Mutating a nanobody against a YCII-related domain

The nanobody covered a largely helical, partly hydrophobic surface of a YCII-related domain-containing protein from Actinomycetota, mostly through its CDR3 loop. The structures here were computed, and every effect on binding came from a calculation rather than an experiment.

Target: MPQAGKSHLVIMFTVGPDDVAEGDRIFASHGEFMKGHPREGDVALLGYSVSKGPELSNPMDANSEPTGNTTFVVDEYYESPAGITRHWQDTTENWPEMSSSAPAWFAKATIVTLHNGTVVQAL

Starting nanobody: EVQLVESGGGLVQAGDSLRLSCTASGRIKNNDAVAWFRQAPGKEREFVSVILWSNGRTDYADSVRGRFSISADSAKNTVYLQMNSLKPEDTAVYYCAVGPALFPLALLRSSWYVHWGQGTQVTVSS

Structure prediction before any mutation:
Amino acid sequence: MPQAGKSHLVIMFTVGPDDVAEGDRIFASHGEFMKGHPREGDVALLGYSVSKGPELSNPMDANSEPTGNTTFVVDEYYESPAGITRHWQDTTENWPEMSSSAPAWFAKATIVTLHNGTVVQAL
Amino acid sequence: EVQLVESGGGLVQAGDSLRLSCTASGRIKNNDAVAWFRQAPGKEREFVSVILWSNGRTDYADSVRGRFSISADSAKNTVYLQMNSLKPEDTAVYYCAVGPALFPLALLRSSWYVHWGQGTQVTVSS
């Protein structure tokens, strides 16, 4: 886990059941694309994961009924804000899905983002 | 589903102003961006301006910066493009488009936008 003071990009995508399989495909492609990001220096990618799970009817109650939707969470940690800037440049120029399936899938999702986070607590 | 209708185009002389409107039927989401693109005959569609629905942040192509202004009226579900100091090279069909405001540099690319209007013609004579 990255240390306090490092940069954090988080994007949460919630989609209906008919769109889960396309999400799986898109984020598999994204994972391959992310392997090209530098792992050292000021722009370094420090950590990357995509997780998914059911959306719950009451976000404050882990035992509440599922809504039927699925949430994907993209977590990206960087050495500094320069890593996030480089990520957007690389995504726009080098991730094939940007010019094909990704925009349409994103338009179906409910999205919450932390574009320019700073890690304030870490263990 | 979002449907977009542009209006306000016309024939004007160089130096004139025009205001384009783009009215959406259906919901524009908080995380959406609304953009104007334009296409002159024989040319590719080019970025003009964008506004983020959630916070009203804007950006412009260098060729129109300082002359064009984009704004939104969320109560009317409408985005405007105020075009001042028009030049013959501004002659084009102007299109309104909606897409996710997720990747900053993607907002300049027409391939990023999912919903498009039919376009409105702007002709600037010298």

Numbering runs sequentially along each chain. Each mutant was built on and compared with the baseline, the best design up to that point. All mutations were in the nanobody, in CDR3 unless noted.

R109→Y was predicted to bind worse. The arginine had rested against target T92, and the mutant had no reliable pose. A rigid ring may have fitted that polar spot less well than a flexible, charged chain.

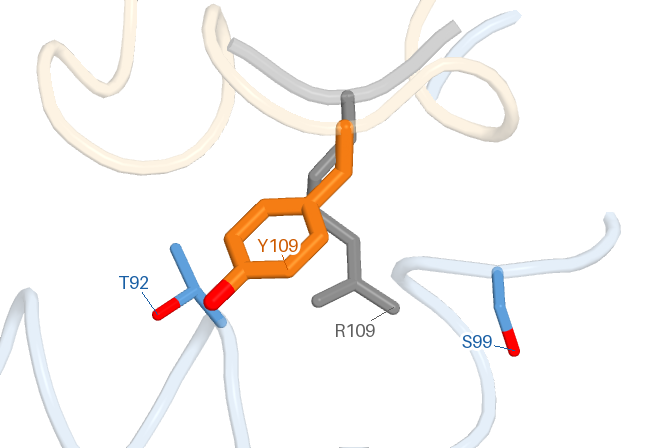
R109→Y near target T92 and S99, with the old side chain gray, the new one orange and target residues blue. These views use one predicted model apiece and draw its polar contacts as dashes; a bond that most other predictions lack is treated as absent in the text.

W112→F/V114→F gave a predicted loss. W112 had lain on target M98, P103 and F106, and V114 on target P103, A104 and A107. With no trustworthy model, either the smaller ring at 112 or the extra bulk at 114 could have been responsible.

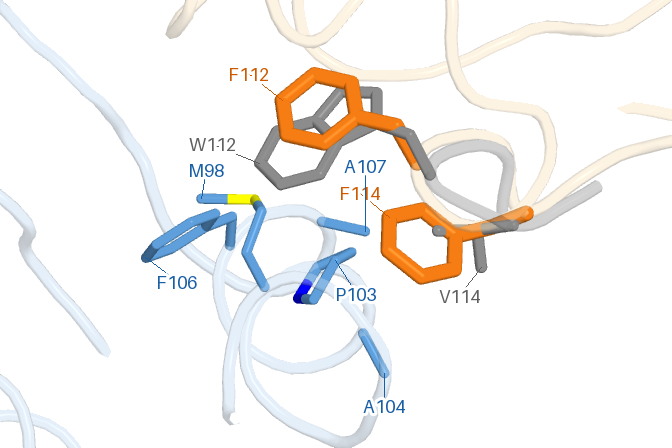
W112→F/V114→F with target M98, P103, A104, F106 and A107.

S111→H was predicted to diminish binding. The serine had only grazed target S99 and P103, and the mutant could not be placed with confidence, so the contacts offered little explanation.

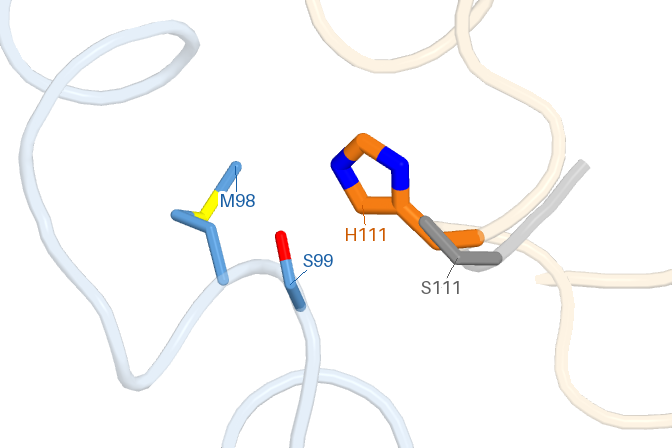
S111→H beside target M98 and S99.

F103→W/S111→H was predicted to bind better and became the baseline. W103 kept the phenylalanine's contacts with target W88, T91, M98 and F106 and added a hydrogen bond to target T92, while H111 settled against target S99. Elsewhere, L102 lost touch with target F13, and V114 with target A107. Since S111→H alone had fared worse, the tryptophan probably drove the gain, offering a broad hydrophobic face plus a ring NH that phenylalanine lacks.

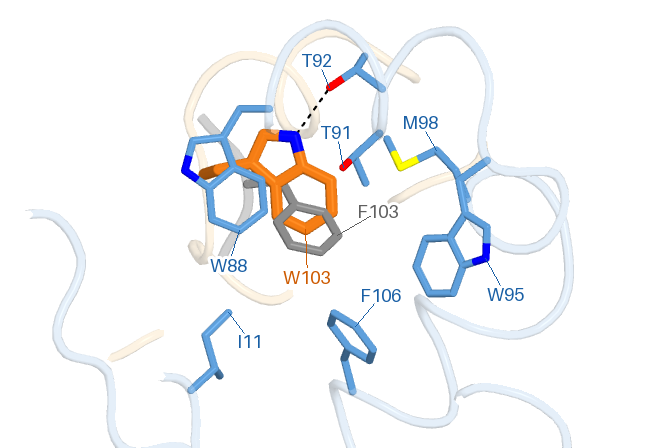
F103→W among target W88, T91, T92, M98 and F106.

L105→Y/R109→Y was predicted to destabilize the complex severely, and its pose was uncertain. L105 had leaned on target Q89 and T92, and in this baseline R109 both touched T92 and hydrogen-bonded to its backbone. Two rings may have crowded that helix, though the share due to L105→Y was unclear.

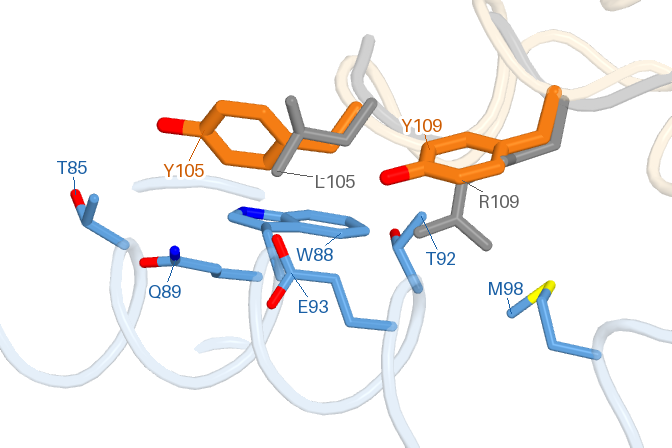
L105→Y/R109→Y with target W88, Q89, T92 and E93.

P100→K left predicted binding about the same, and the baseline stayed. Lysine touched target A107 as proline had, presumably through its hydrocarbon stem, while nanobody K29 in CDR1 lost its hydrogen bond to the A107 backbone. The proline ring seemed dispensable.

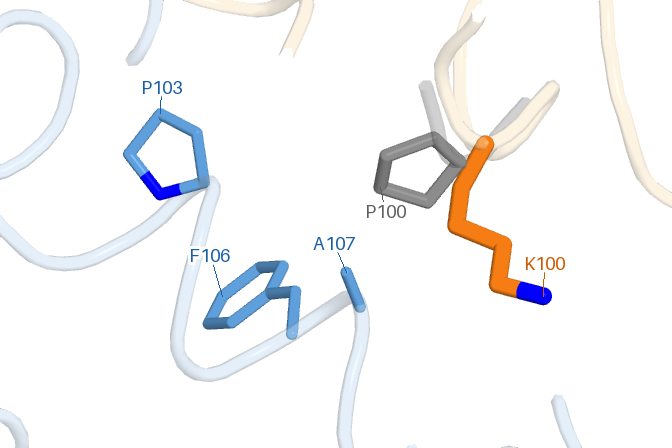
P100→K near target P103, F106 and A107.

W103→S was predicted to bind worse, with no dependable pose. Serine can hydrogen-bond, but it was probably too short to reach target T92 or fill the space among target W88, T91, M98 and F106.

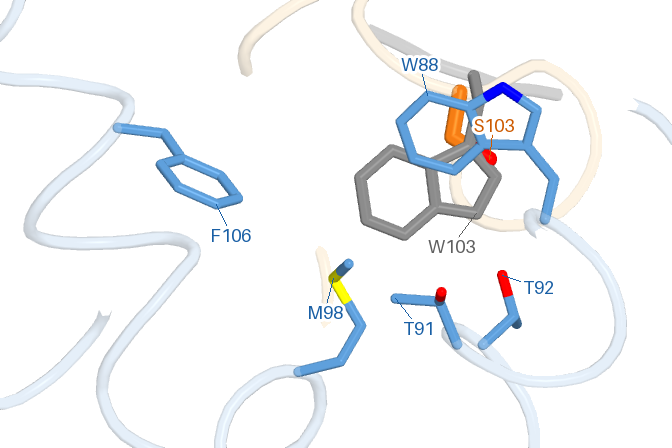
W103→S with target W88, T91, T92, M98 and F106.

W112→R brought a large predicted loss. The tryptophan had covered target M98, P103 and F106, all nonpolar. The mutant's placement was unresolved, but trading an aromatic face for a charge likely suited that patch poorly.

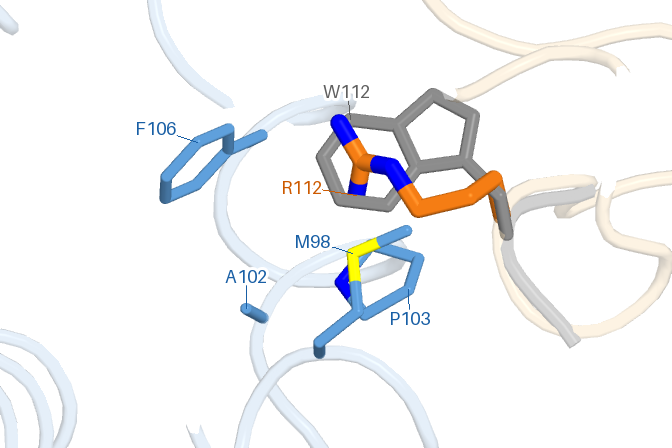
W112→R, laid onto the earlier design's pose, with target M98, A102, P103 and F106.

P104→D/L105→M was predicted to boost binding greatly, and both mutations were carried forward. Methionine retained the leucine's contacts with target Q89 and T92 and also reached target W88, plausibly because it is longer and unbranched. Position 104 had no consistent target contact before or after, but replacing proline could have altered the loop's shape, so neither mutation could take sole credit.

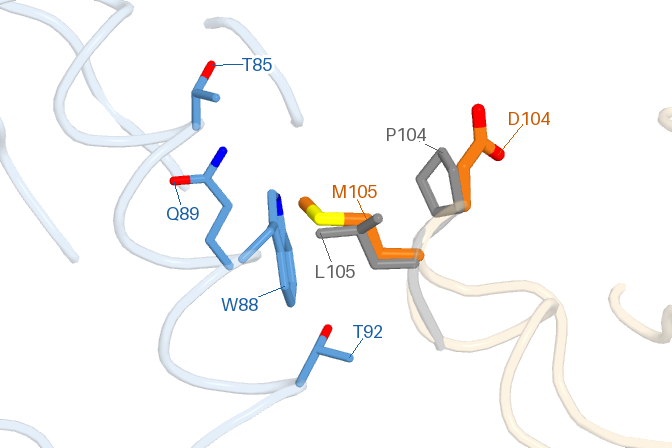
P104→D/L105→M near target T85, W88, Q89 and T92.

K29→S/R109→G was predicted to bind far worse and yielded no convincing pose. K29 had hydrogen-bonded to the backbone of target A107, and R109 had lain against target T92 and M98. Shortening both presumably removed support at two separate places.

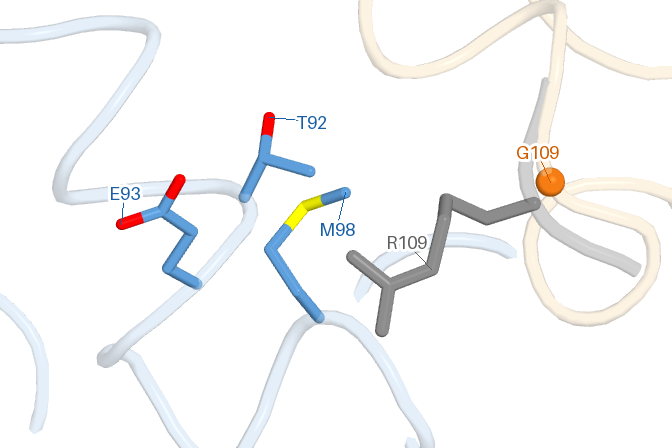
R109→G with target T92, E93 and M98.

A101→S produced a predicted gain and joined the baseline. Neither alanine nor serine touched the target consistently, so the contacts did not explain it. An effect on the loop itself was one possibility.

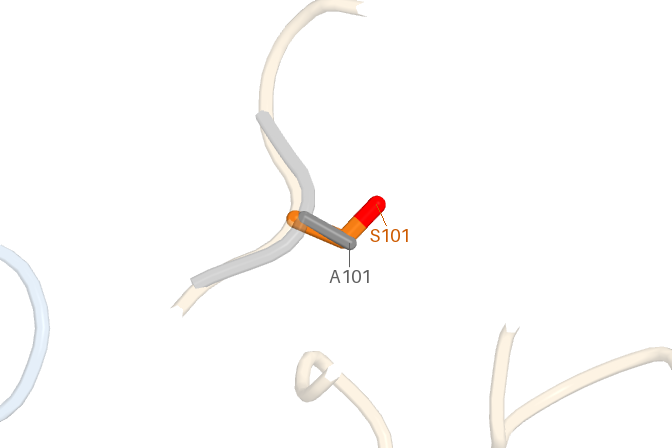
A101→S, with no target residue close enough to be drawn.

L102→N/W103→D was predicted to diminish binding sharply. L102 had nestled against target W88 and F106, its backbone hydrogen-bonded to target H115, while W103 had contacted target W88, T91, T92 and M98. No firm pose emerged, probably because an amide and a carboxylate are costly to bury against hydrophobic side chains.

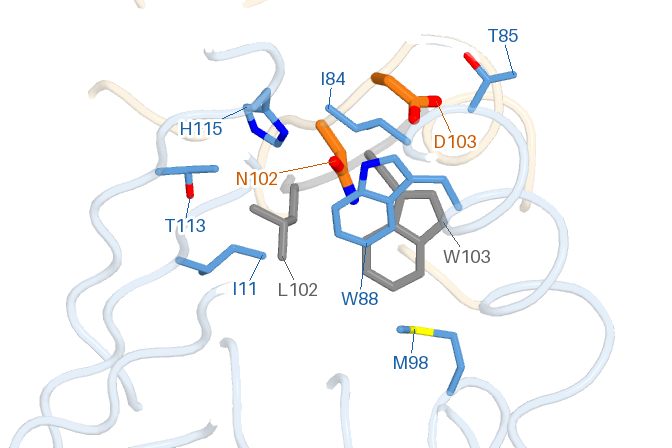
L102→N/W103→D with target I11, W88, M98 and H115.

For M105→T/V114→G, the predicted loss was large and the binding mode uncertain. M105 had spanned target W88, Q89 and T92, and V114 had met target P103 and A104. Both replacements were smaller and likely gave up nonpolar contact, though their effects could not be separated.

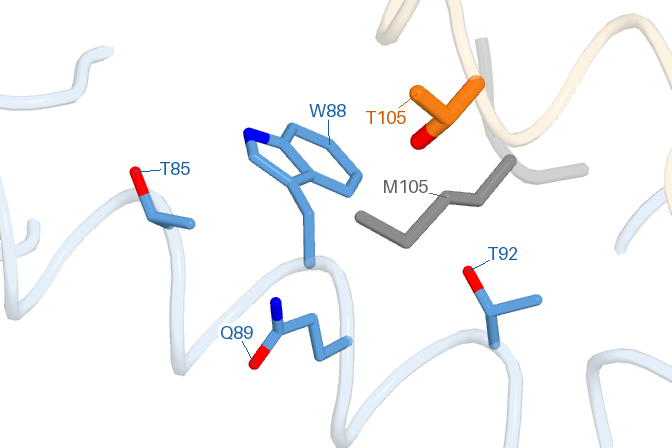
M105→T beside target T85, W88, Q89 and T92.

W103→N was predicted to destabilize the complex greatly, leaving no credible pose. Asparagine has an NH donor but nothing like the ring that had met target W88, T91 and M98. As with serine, hydrogen-bonding ability alone appeared insufficient.

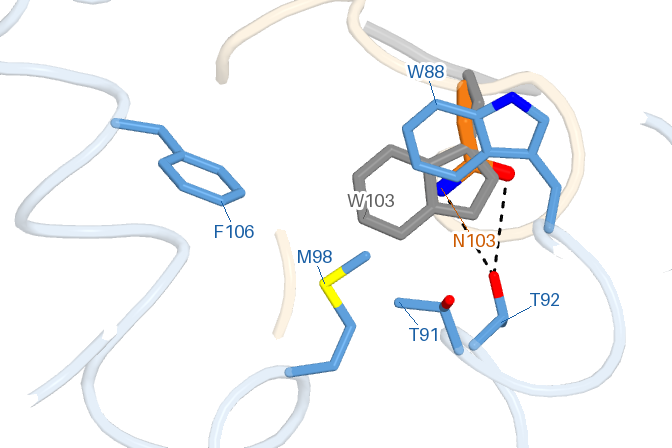
W103→N among target W88, T91, T92, M98 and F106.

L102→F was predicted to bind much worse, and the complex could not be modelled reliably. The side chain stayed hydrophobic, so shape was the likelier problem. A rigid ring may not have fitted against target W88 and F106 while letting the backbone reach target H115.

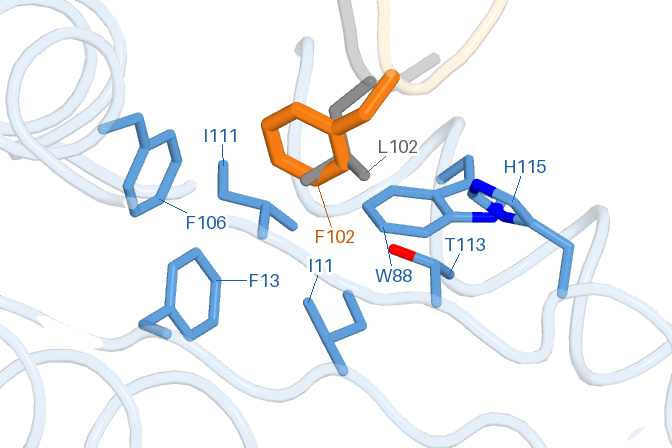
L102→F with target I11, F13, W88, F106 and H115.

L102→G/A106→K came with a steep predicted loss and no settled pose. Glycine removed the side chain that had met target W88 and F106, while lysine added length and charge where alanine had just brushed target T92 and M98. Either could have hurt.

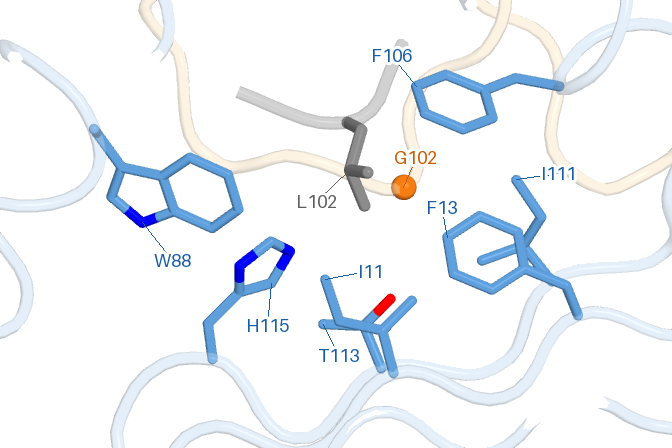
L102→G with target I11, F13, W88, F106 and H115.

W103→F/R109→N was predicted to diminish binding heavily, with the pose in doubt. Phenylalanine could not supply the tryptophan's hydrogen bond to target T92, and asparagine was shorter than the arginine that had rested there. Since the starting nanobody had bound in the model with F103, the collapse may have reflected R109→N or the two mutations together.

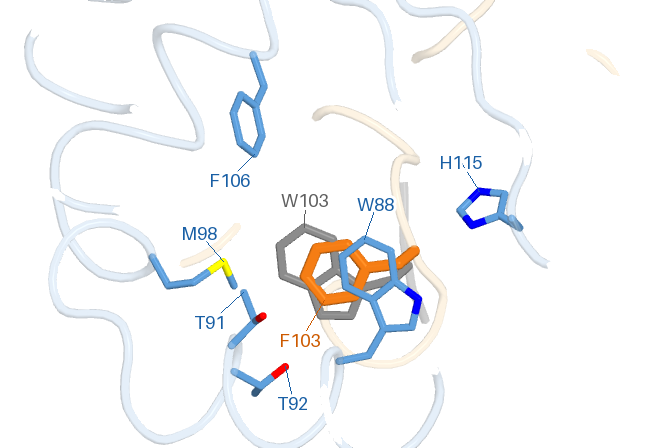
W103→F among target W88, T91, T92, M98 and F106.

The best design overall carried A101→S/F103→W/P104→D/L105→M/S111→H. It was predicted to bind far better than the starting nanobody, and its interface was modelled with confidence.

Final nanobody: EVQLVESGGGLVQAGDSLRLSCTASGRIKNNDAVAWFRQAPGKEREFVSVILWSNGRTDYADSVRGRFSISADSAKNTVYLQMNSLKPEDTAVYYCAVGPSLWDMALLRSHWYVHWGQGTQVTVSS

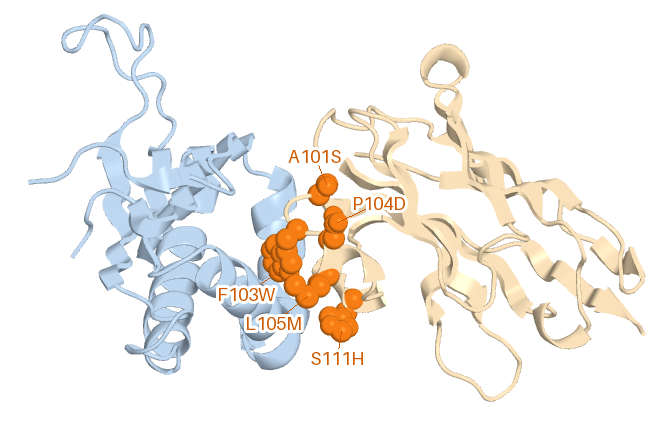
The whole final complex, target pale blue and nanobody pale orange, with side chains that differ from the start as orange spheres.

The predictions favored a hydrophobic CDR3 fitted closely around target W88, M98 and F106. At nanobody position 103 they favored tryptophan, which combined a broad ring with a hydrogen bond to target T92. They also favored leucine at 102 against target W88 and F106, and tryptophan at 112 over target M98, A102, P103 and F106.

Around that core, they favored keeping arginine at nanobody position 109 beside target T92, and serine at 101 for reasons the contacts did not reveal. Support for M105 with D104, for V114 and for K29 came only from paired mutations, and H111 was retained only alongside W103. The predictions argued against small polar residues at 103, a charge like arginine's at 112, and aromatic rings at 102 or 109.